The target was a DUF1858 domain-containing protein from the Parcubacteria group.

Target sequence: MTIKKSKLKNKITKDMLLGNIAQQYPEVGEFLKEAYGLQCIGCFANVIDSFEAGMRVHGYKDKDITMALKLVNALL

Starting nanobody binder, numbered sequentially along the chain: QVQLQESGGGLVQPGGSLRLSCAASGSTSHIRAMGWYRQVPGKERELVATILRSSRAGFADSARGRFTISRGNAKNTVYLQMNNLKPEDTAVYYCWSLWVTGGAYDTWGQGTQVTVSS

Computed backbone of the complex, before any changes:
């Protein structure tokens, strides 16, 4: 059993839905729009796209998705 | 197309402070974020802090509350103010930038050594 001394670090994962992320963390939604051009964050069209899927639709690759996850978790 | 120049590293005692600077030059208009990573030998580089073009800042848990990051927009310069330094902060600190034009690209500086020892 692993003893945890602080809250979990991995709060946003690539499988989480973009709509849920933007609702729960509005500042993350704004970052993704501004930095990565994900303009439809919070739109009905984004309700079913995971973080990973939404990034791929905008032409981003695995390296980009990994970097973006680190950045959005730093904003929390 | 973008070049990053770091400065300000050095040796400091525990509890001390350092300020790192990073100047971006070249085709800087597409930069969306800048920041700092650090690397201990044998480990992967880890994010320390980032600052968006809007000046919103983000921090890794290890840096939150002790470090601040700011931007001098006129010079495309980013500053990392590191306070209450601990031996665990010893690492090579890399300036990093994210720029987006038709895809996402990153650029890294050469690194500056920060050593915190008693």
């Amino acid at each position: 059993m692993t003893i945890k001394k602080s809250k979990l670090k991995n709060k946003i994962t690539k499988d989480m839905l973009l709509g849920n992320i933007a609702q729960q963390y509005p500042e993350v939604g704004e970052f993704l729009k501004e930095a990565y051009g994900l303009q439809c964050i919070g739109c009905f069209a984004n309700v079913i796209d995971s973080f990973e899927a939404g990034m791929r639709v905008h032409g981003y690759k695995d390296k980009d998705i990994t970097m973006a996850l680190k950045l959005v978790n730093a904003l929390l | 197309q973008v070049q990053l120049q770091e400065s300000g590293g050095g040796l400091v005692q525990p509890g001390g402070s350092l300020r790192l600077s990073c100047a971006a030059s070249g085709s800087t208009s597409h930069i969306r974020a800048m920041g700092w990573y650090r690397q201990v030998p044998g480990k992967e580089r880890e994010l320390v802090a980032t600052i968006l073009r809007s000046s919103r800042a983000g921090f890794a848990d290890s840096a939150r509350g002790r470090f601040t990051i700011s931007r001098g927009n006129a010079k495309n310069t980013v500053y990392l103010q590191m306070n209450n330094l601990k031996p665990e902060d010893t690492a090579v600190y890399y300036c990093w930038s994210l720029w987006v034009t038709g895809g996402a690209y990153d650029t890294w500086g050469q690194g500056t050594q920060v050593t915190v020892s008693s």

Every structure and every verdict on binding came from prediction, with no experiment behind it.

## Mutant 1: L98->F

We began in the binder's CDR3, where L98 rested against the target's Y36. With L98->F, the design ranked far worse. No reliable binding arrangement emerged, so there were no new contacts to inspect, but the ring may have been too bulky for the space.

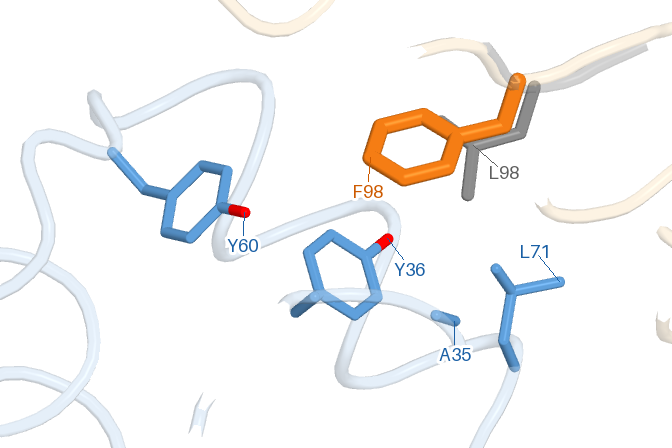
L98->F is shown with target A35, Y36, Y60 and L71, with the old side chain in gray, the new one in orange and target residues in blue. Only one of the repeated predictions is pictured each time, with dashes for its possible hydrogen bonds; the text counts only contacts that most of the models share.

## Mutant 2: D106->L

Further along CDR3, D106 only grazed the target's K63 and M67. The swap D106->L ranked lower, and the complex could not be modelled with confidence. Perhaps this spot, near a lysine, preferred a polar side chain.

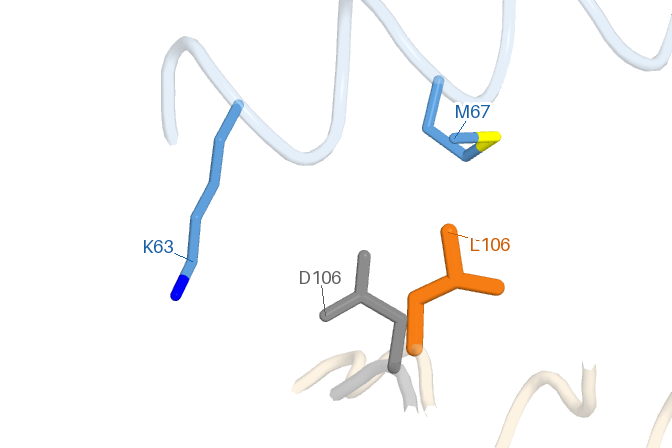
D106->L is shown with target K63 and M67.

## Mutant 3: L98->I

L98->I returned to the leucine lying against target Y36. This swap was expected to reduce affinity sharply, and it yielded no trustworthy model. Isoleucine matches leucine in size but branches nearer the backbone. Taken with the phenylalanine result, that suggested the site was selective about shape.

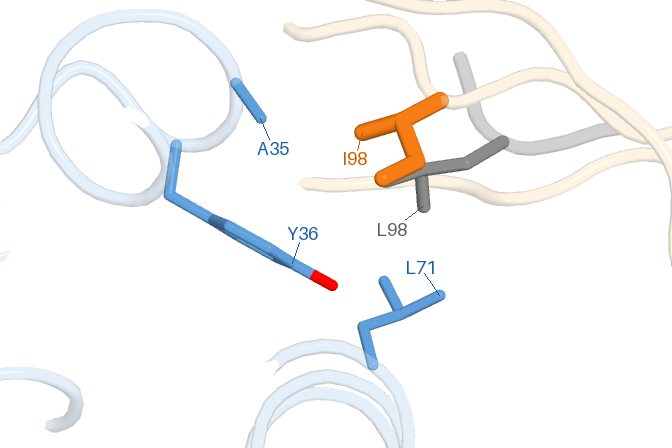
L98->I is shown with target A35, Y36 and L71.

## Mutant 4: D106->N

D106->N removed the charge from the aspartate that brushed target K63 and M67. The ranking hardly moved, and the parent sequence stayed. The asparagine settled against M67, while the binder's A104 lost its packing on target D64. Aspartate's charge had apparently contributed little.

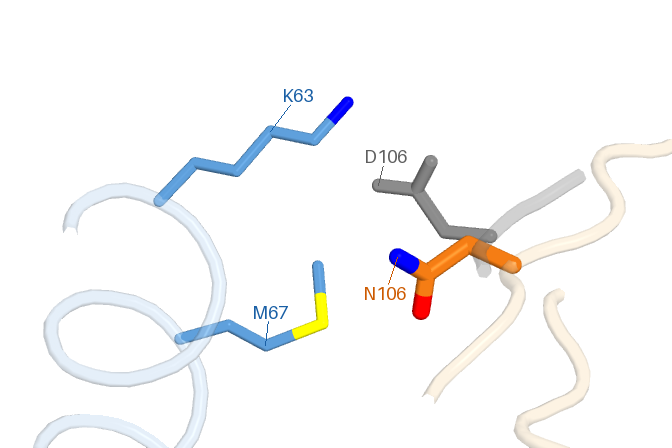
D106->N is shown with target K63 and M67.

## Mutant 5: R56->G

In CDR2, R56 leaned on the target's E27, and R56->G took that side chain away. The mutant ranked much lower, with no dependable placement on the target. Losing a positive charge beside an acidic helix could have been responsible, as could glycine's extra flexibility.

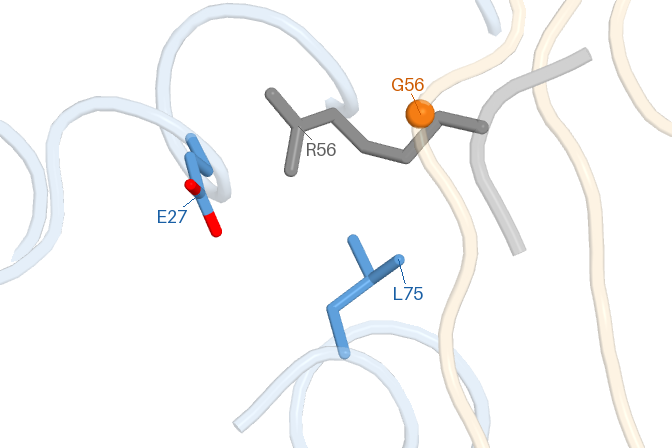
R56->G is shown with target E27 and L75.

## Mutant 6: R32->V

R32, in CDR1, lay against the target's A35. After R32->V, the design ranked about level with the parent sequence, which was kept. Valine also packed on A35, so at this stage a small nonpolar group seemed able to stand in for arginine.

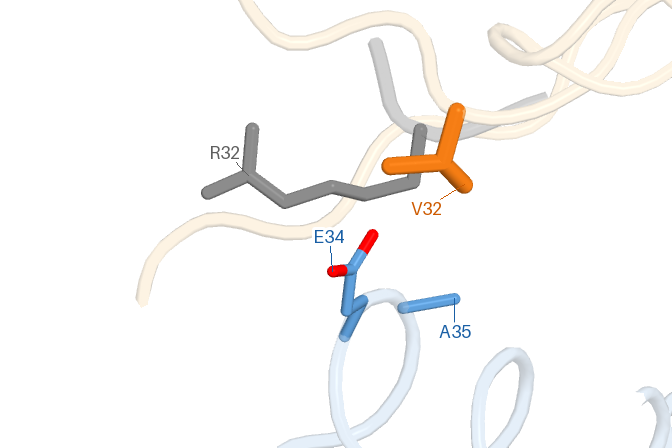
R32->V is shown with target E34 and A35.

## Mutant 7: G58->L

G58 in CDR2 made only glancing contact with target A74 and L75. G58->L ranked better and became the parent sequence.

The leucine reached target E27, F31 and L75, and the binder shifted its position. Its L47 gained packing on target A74 and L75, and its L52 on E34. In exchange, binder T50 left target L71, and the hydrogen bonds from binder F59 and R64 to the backbone of target A74 and L76, respectively, disappeared. Covering the hydrophobic surface of F31 and L75 probably outweighed those losses, though the whole rearrangement may have contributed.

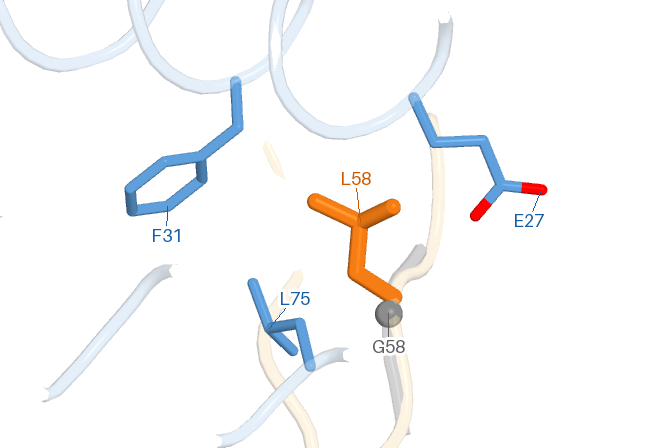
G58->L is shown with target E27, F31 and L75, with the old binder laid onto the new pose.

## Mutant 8: L52->G

L52 of CDR2 now sat against target F31 and E34. The swap L52->G was expected to reduce affinity greatly, and no convincing complex was found. Glycine presumably left a gap over F31 and may also have loosened the loop.

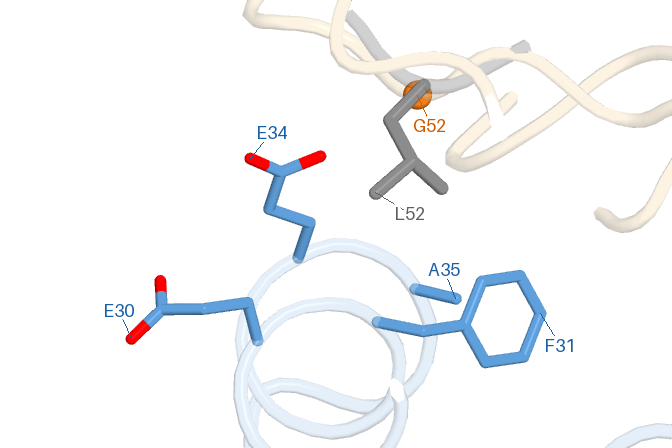
L52->G is shown with target E30, F31, E34 and A35.

## Mutant 9: L58->R

L58->R put a positive charge in place of the CDR2 leucine touching target E27, F31 and L75. It ranked worse. Arginine still lay along E27 and L75, but it lost F31 and formed no salt bridge with the glutamate. Hydrophobic contact with the ring appeared to be worth more here than charge.

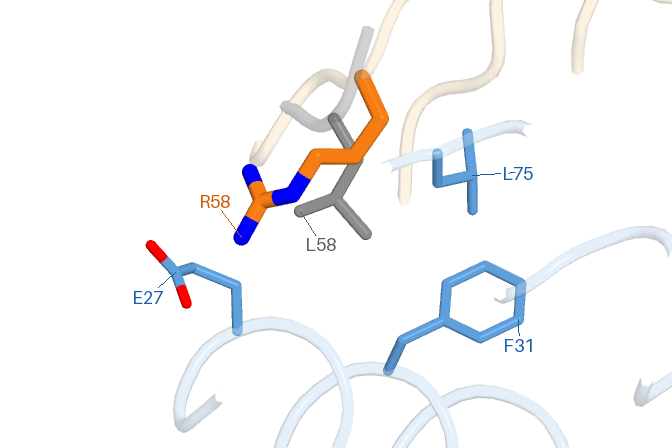
L58->R is shown with target E27, F31 and L75.

## Mutant 10: V100->I

Back in CDR3, V100 scarcely reached target A35 and Y60. V100->I was expected to enhance affinity, and it was carried forward alongside L58. Isoleucine packed against the target's Y36 and Y60, although binder L98 lost a contact with A35. One extra carbon was likely enough to close the distance to the tyrosines.

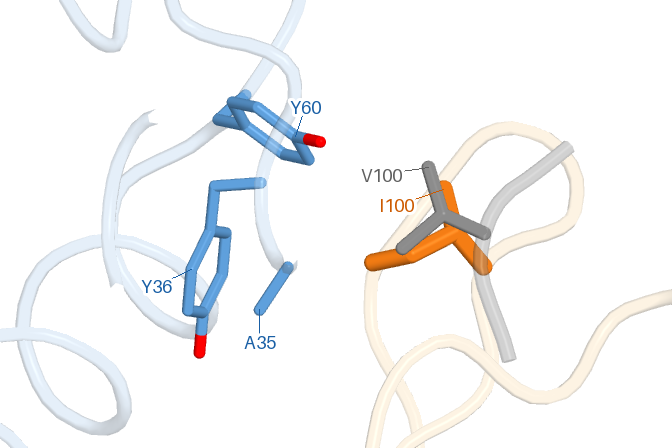
V100->I is shown with target A35, Y36 and Y60.

## Mutant 11: R32->N

By now, R32 in CDR1 both packed on target A35 and hydrogen-bonded to its backbone. With R32->N, the ranking fell steeply. Yet asparagine kept both interactions, so the contacts did not explain the drop.

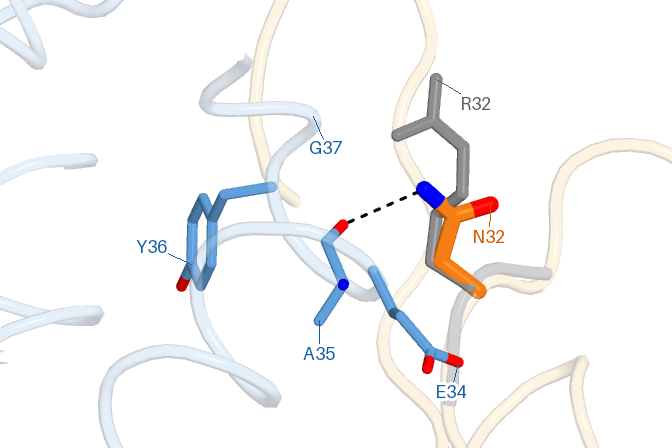
R32->N is shown with target E34, A35, Y36 and G37.

## Mutant 12: D106->E

D106->E lengthened the CDR3 aspartate, which at this point just skimmed target M67. This mutant ranked higher and took over as the parent sequence, retaining L58 and I100.

Glutamate packed on M67 and formed a salt bridge with the target's K70. The likely advantage was reach combined with charge. Aspartate and asparagine were shorter, and leucine could not pair with a lysine, though those earlier swaps were made before the binder shifted.

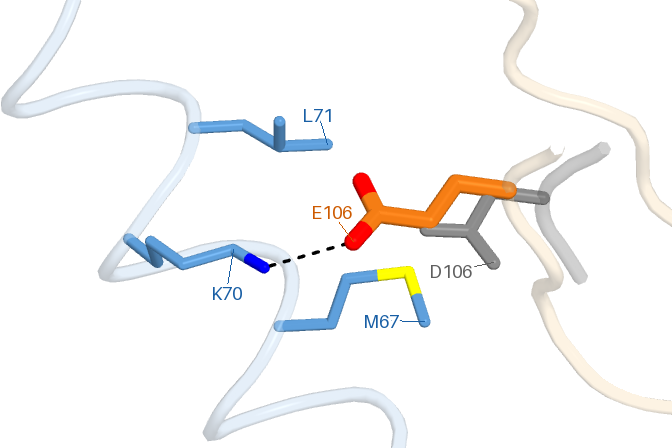
D106->E is shown with target M67, K70 and L71.

## Mutant 13: L52->N

L52->N placed a polar amide where the CDR2 leucine met target F31 and E34. The result ranked far lower. Asparagine kept E34 but lost F31. Elsewhere, binder R56 gained a salt bridge with target E34, and binder R64 traded its salt bridge with E27 for a hydrogen bond to the backbone of L75. Binder L98 also came off target L71. The new polar contacts apparently could not make up for what was lost.

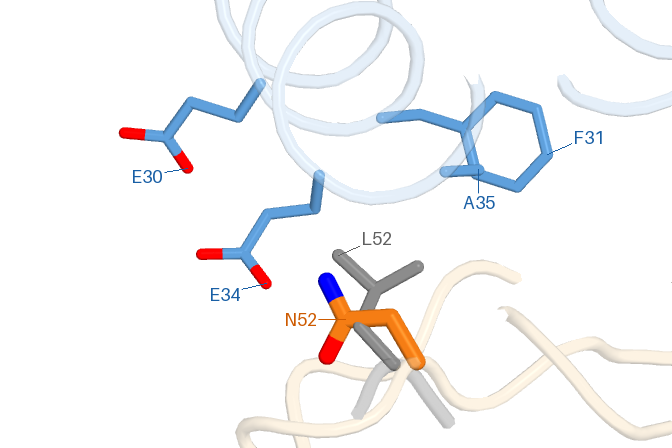
L52->N is shown with target E30, F31, E34 and A35.

## Mutant 14: A104->S

A104 in CDR3 packed on target Y36 and D64, and its backbone hydrogen-bonded to K63 and D64. A104->S left the ranking essentially unchanged, so alanine stayed. Serine kept the backbone bond to D64 and added a side-chain bond to it, but gave up the packing and the link to K63. Gains and losses seemed to cancel.

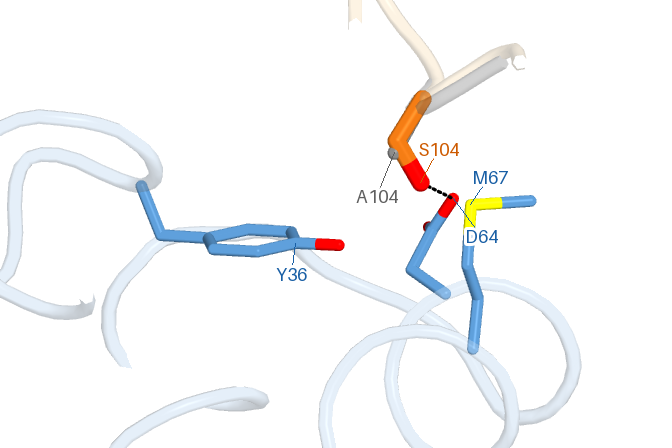
A104->S is shown with target Y36, D64 and M67.

## Mutant 15: L52->H

With L52->H, a polar ring replaced the leucine against target F31 and E34. A large reduction in affinity was predicted. Histidine still packed on F31 and hydrogen-bonded to E34, but binder R64 again lost its salt bridge with target E27, and binder L98 its contact with L71. Merely touching F31 was therefore not enough. Leucine's shape and nonpolar character may have helped seat the rest of the interface.

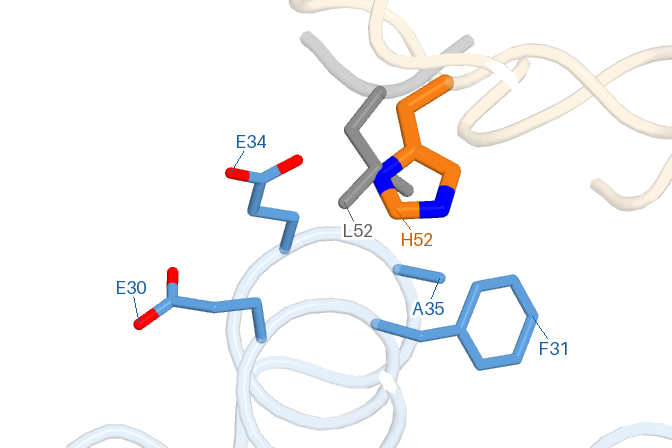
L52->H is shown with target E30, F31, E34 and A35.

## Mutant 16: R32->Y

R32->Y swapped an aromatic ring for the CDR1 arginine that touched target A35 and bonded to its backbone. The design ranked much worse. Tyrosine kept the packing but lost the hydrogen bond. Since asparagine had kept that bond and also fared badly, arginine's length or charge may have mattered once the binder had shifted.

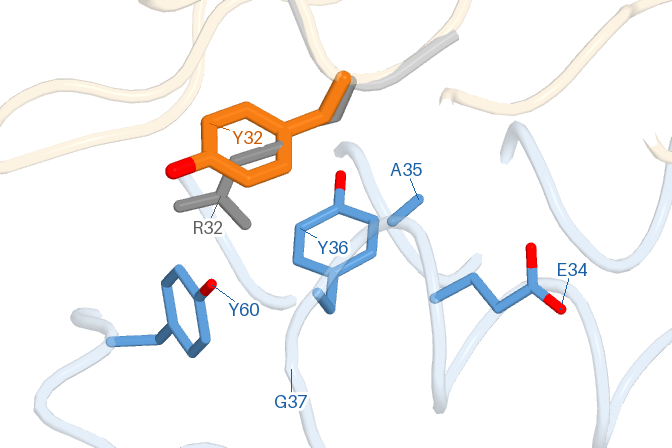
R32->Y is shown with target E34, A35, Y36, G37 and Y60.

## What the target wanted

The best design carried G58->L/V100->I/D106->E. It ranked far higher than the start, and its interface was predicted with confidence.

Final sequence: QVQLQESGGGLVQPGGSLRLSCAASGSTSHIRAMGWYRQVPGKERELVATILRSSRALFADSARGRFTISRGNAKNTVYLQMNNLKPEDTAVYYCWSLWITGGAYETWGQGTQVTVSS

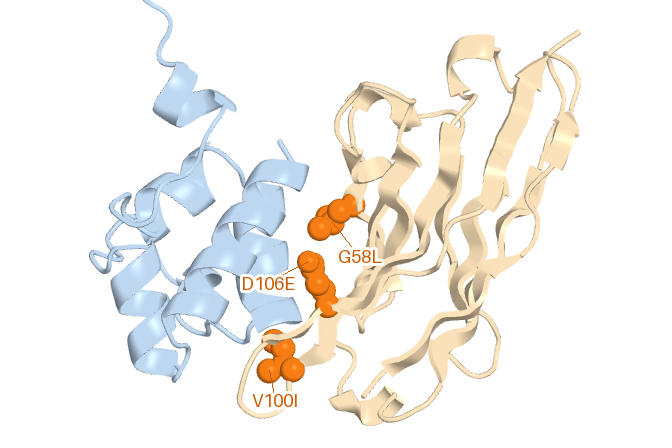
The whole final complex is shown with the target in pale blue, the binder in pale orange and the side chains that differ from the start as orange spheres.

The predictions favored closely fitted hydrophobic side chains over the target's helices. Binder L52 and L58 covered target F31, with L58 also reaching L75, while binder L98 and I100 met Y36, with I100 extending to Y60. Binder W96 on target F31 and L71, and framework L47 on A74 and L75, completed that surface, though neither was varied.

Around this core, the models favored long, charged side chains. Binder E106 paired with target K70, R56 with E30 and the untested R64 with E27, while binder R32 bonded to the backbone of A35. Binder S54, also untested, hydrogen-bonded to target E34. At binder position 104, alanine and serine served about equally well beside target D64.

The predictions argued against glycine at binder positions 52 and 56, polar replacements at 52, arginine at 58, phenylalanine or isoleucine at 98, and leucine at 106. They also disfavored asparagine and tyrosine at 32, where valine was tolerated in the starting design but never retested. Overall, they favored keeping the well-fitted leucines and extending side chains that barely reached the target, with chemistry matched to the surface opposite.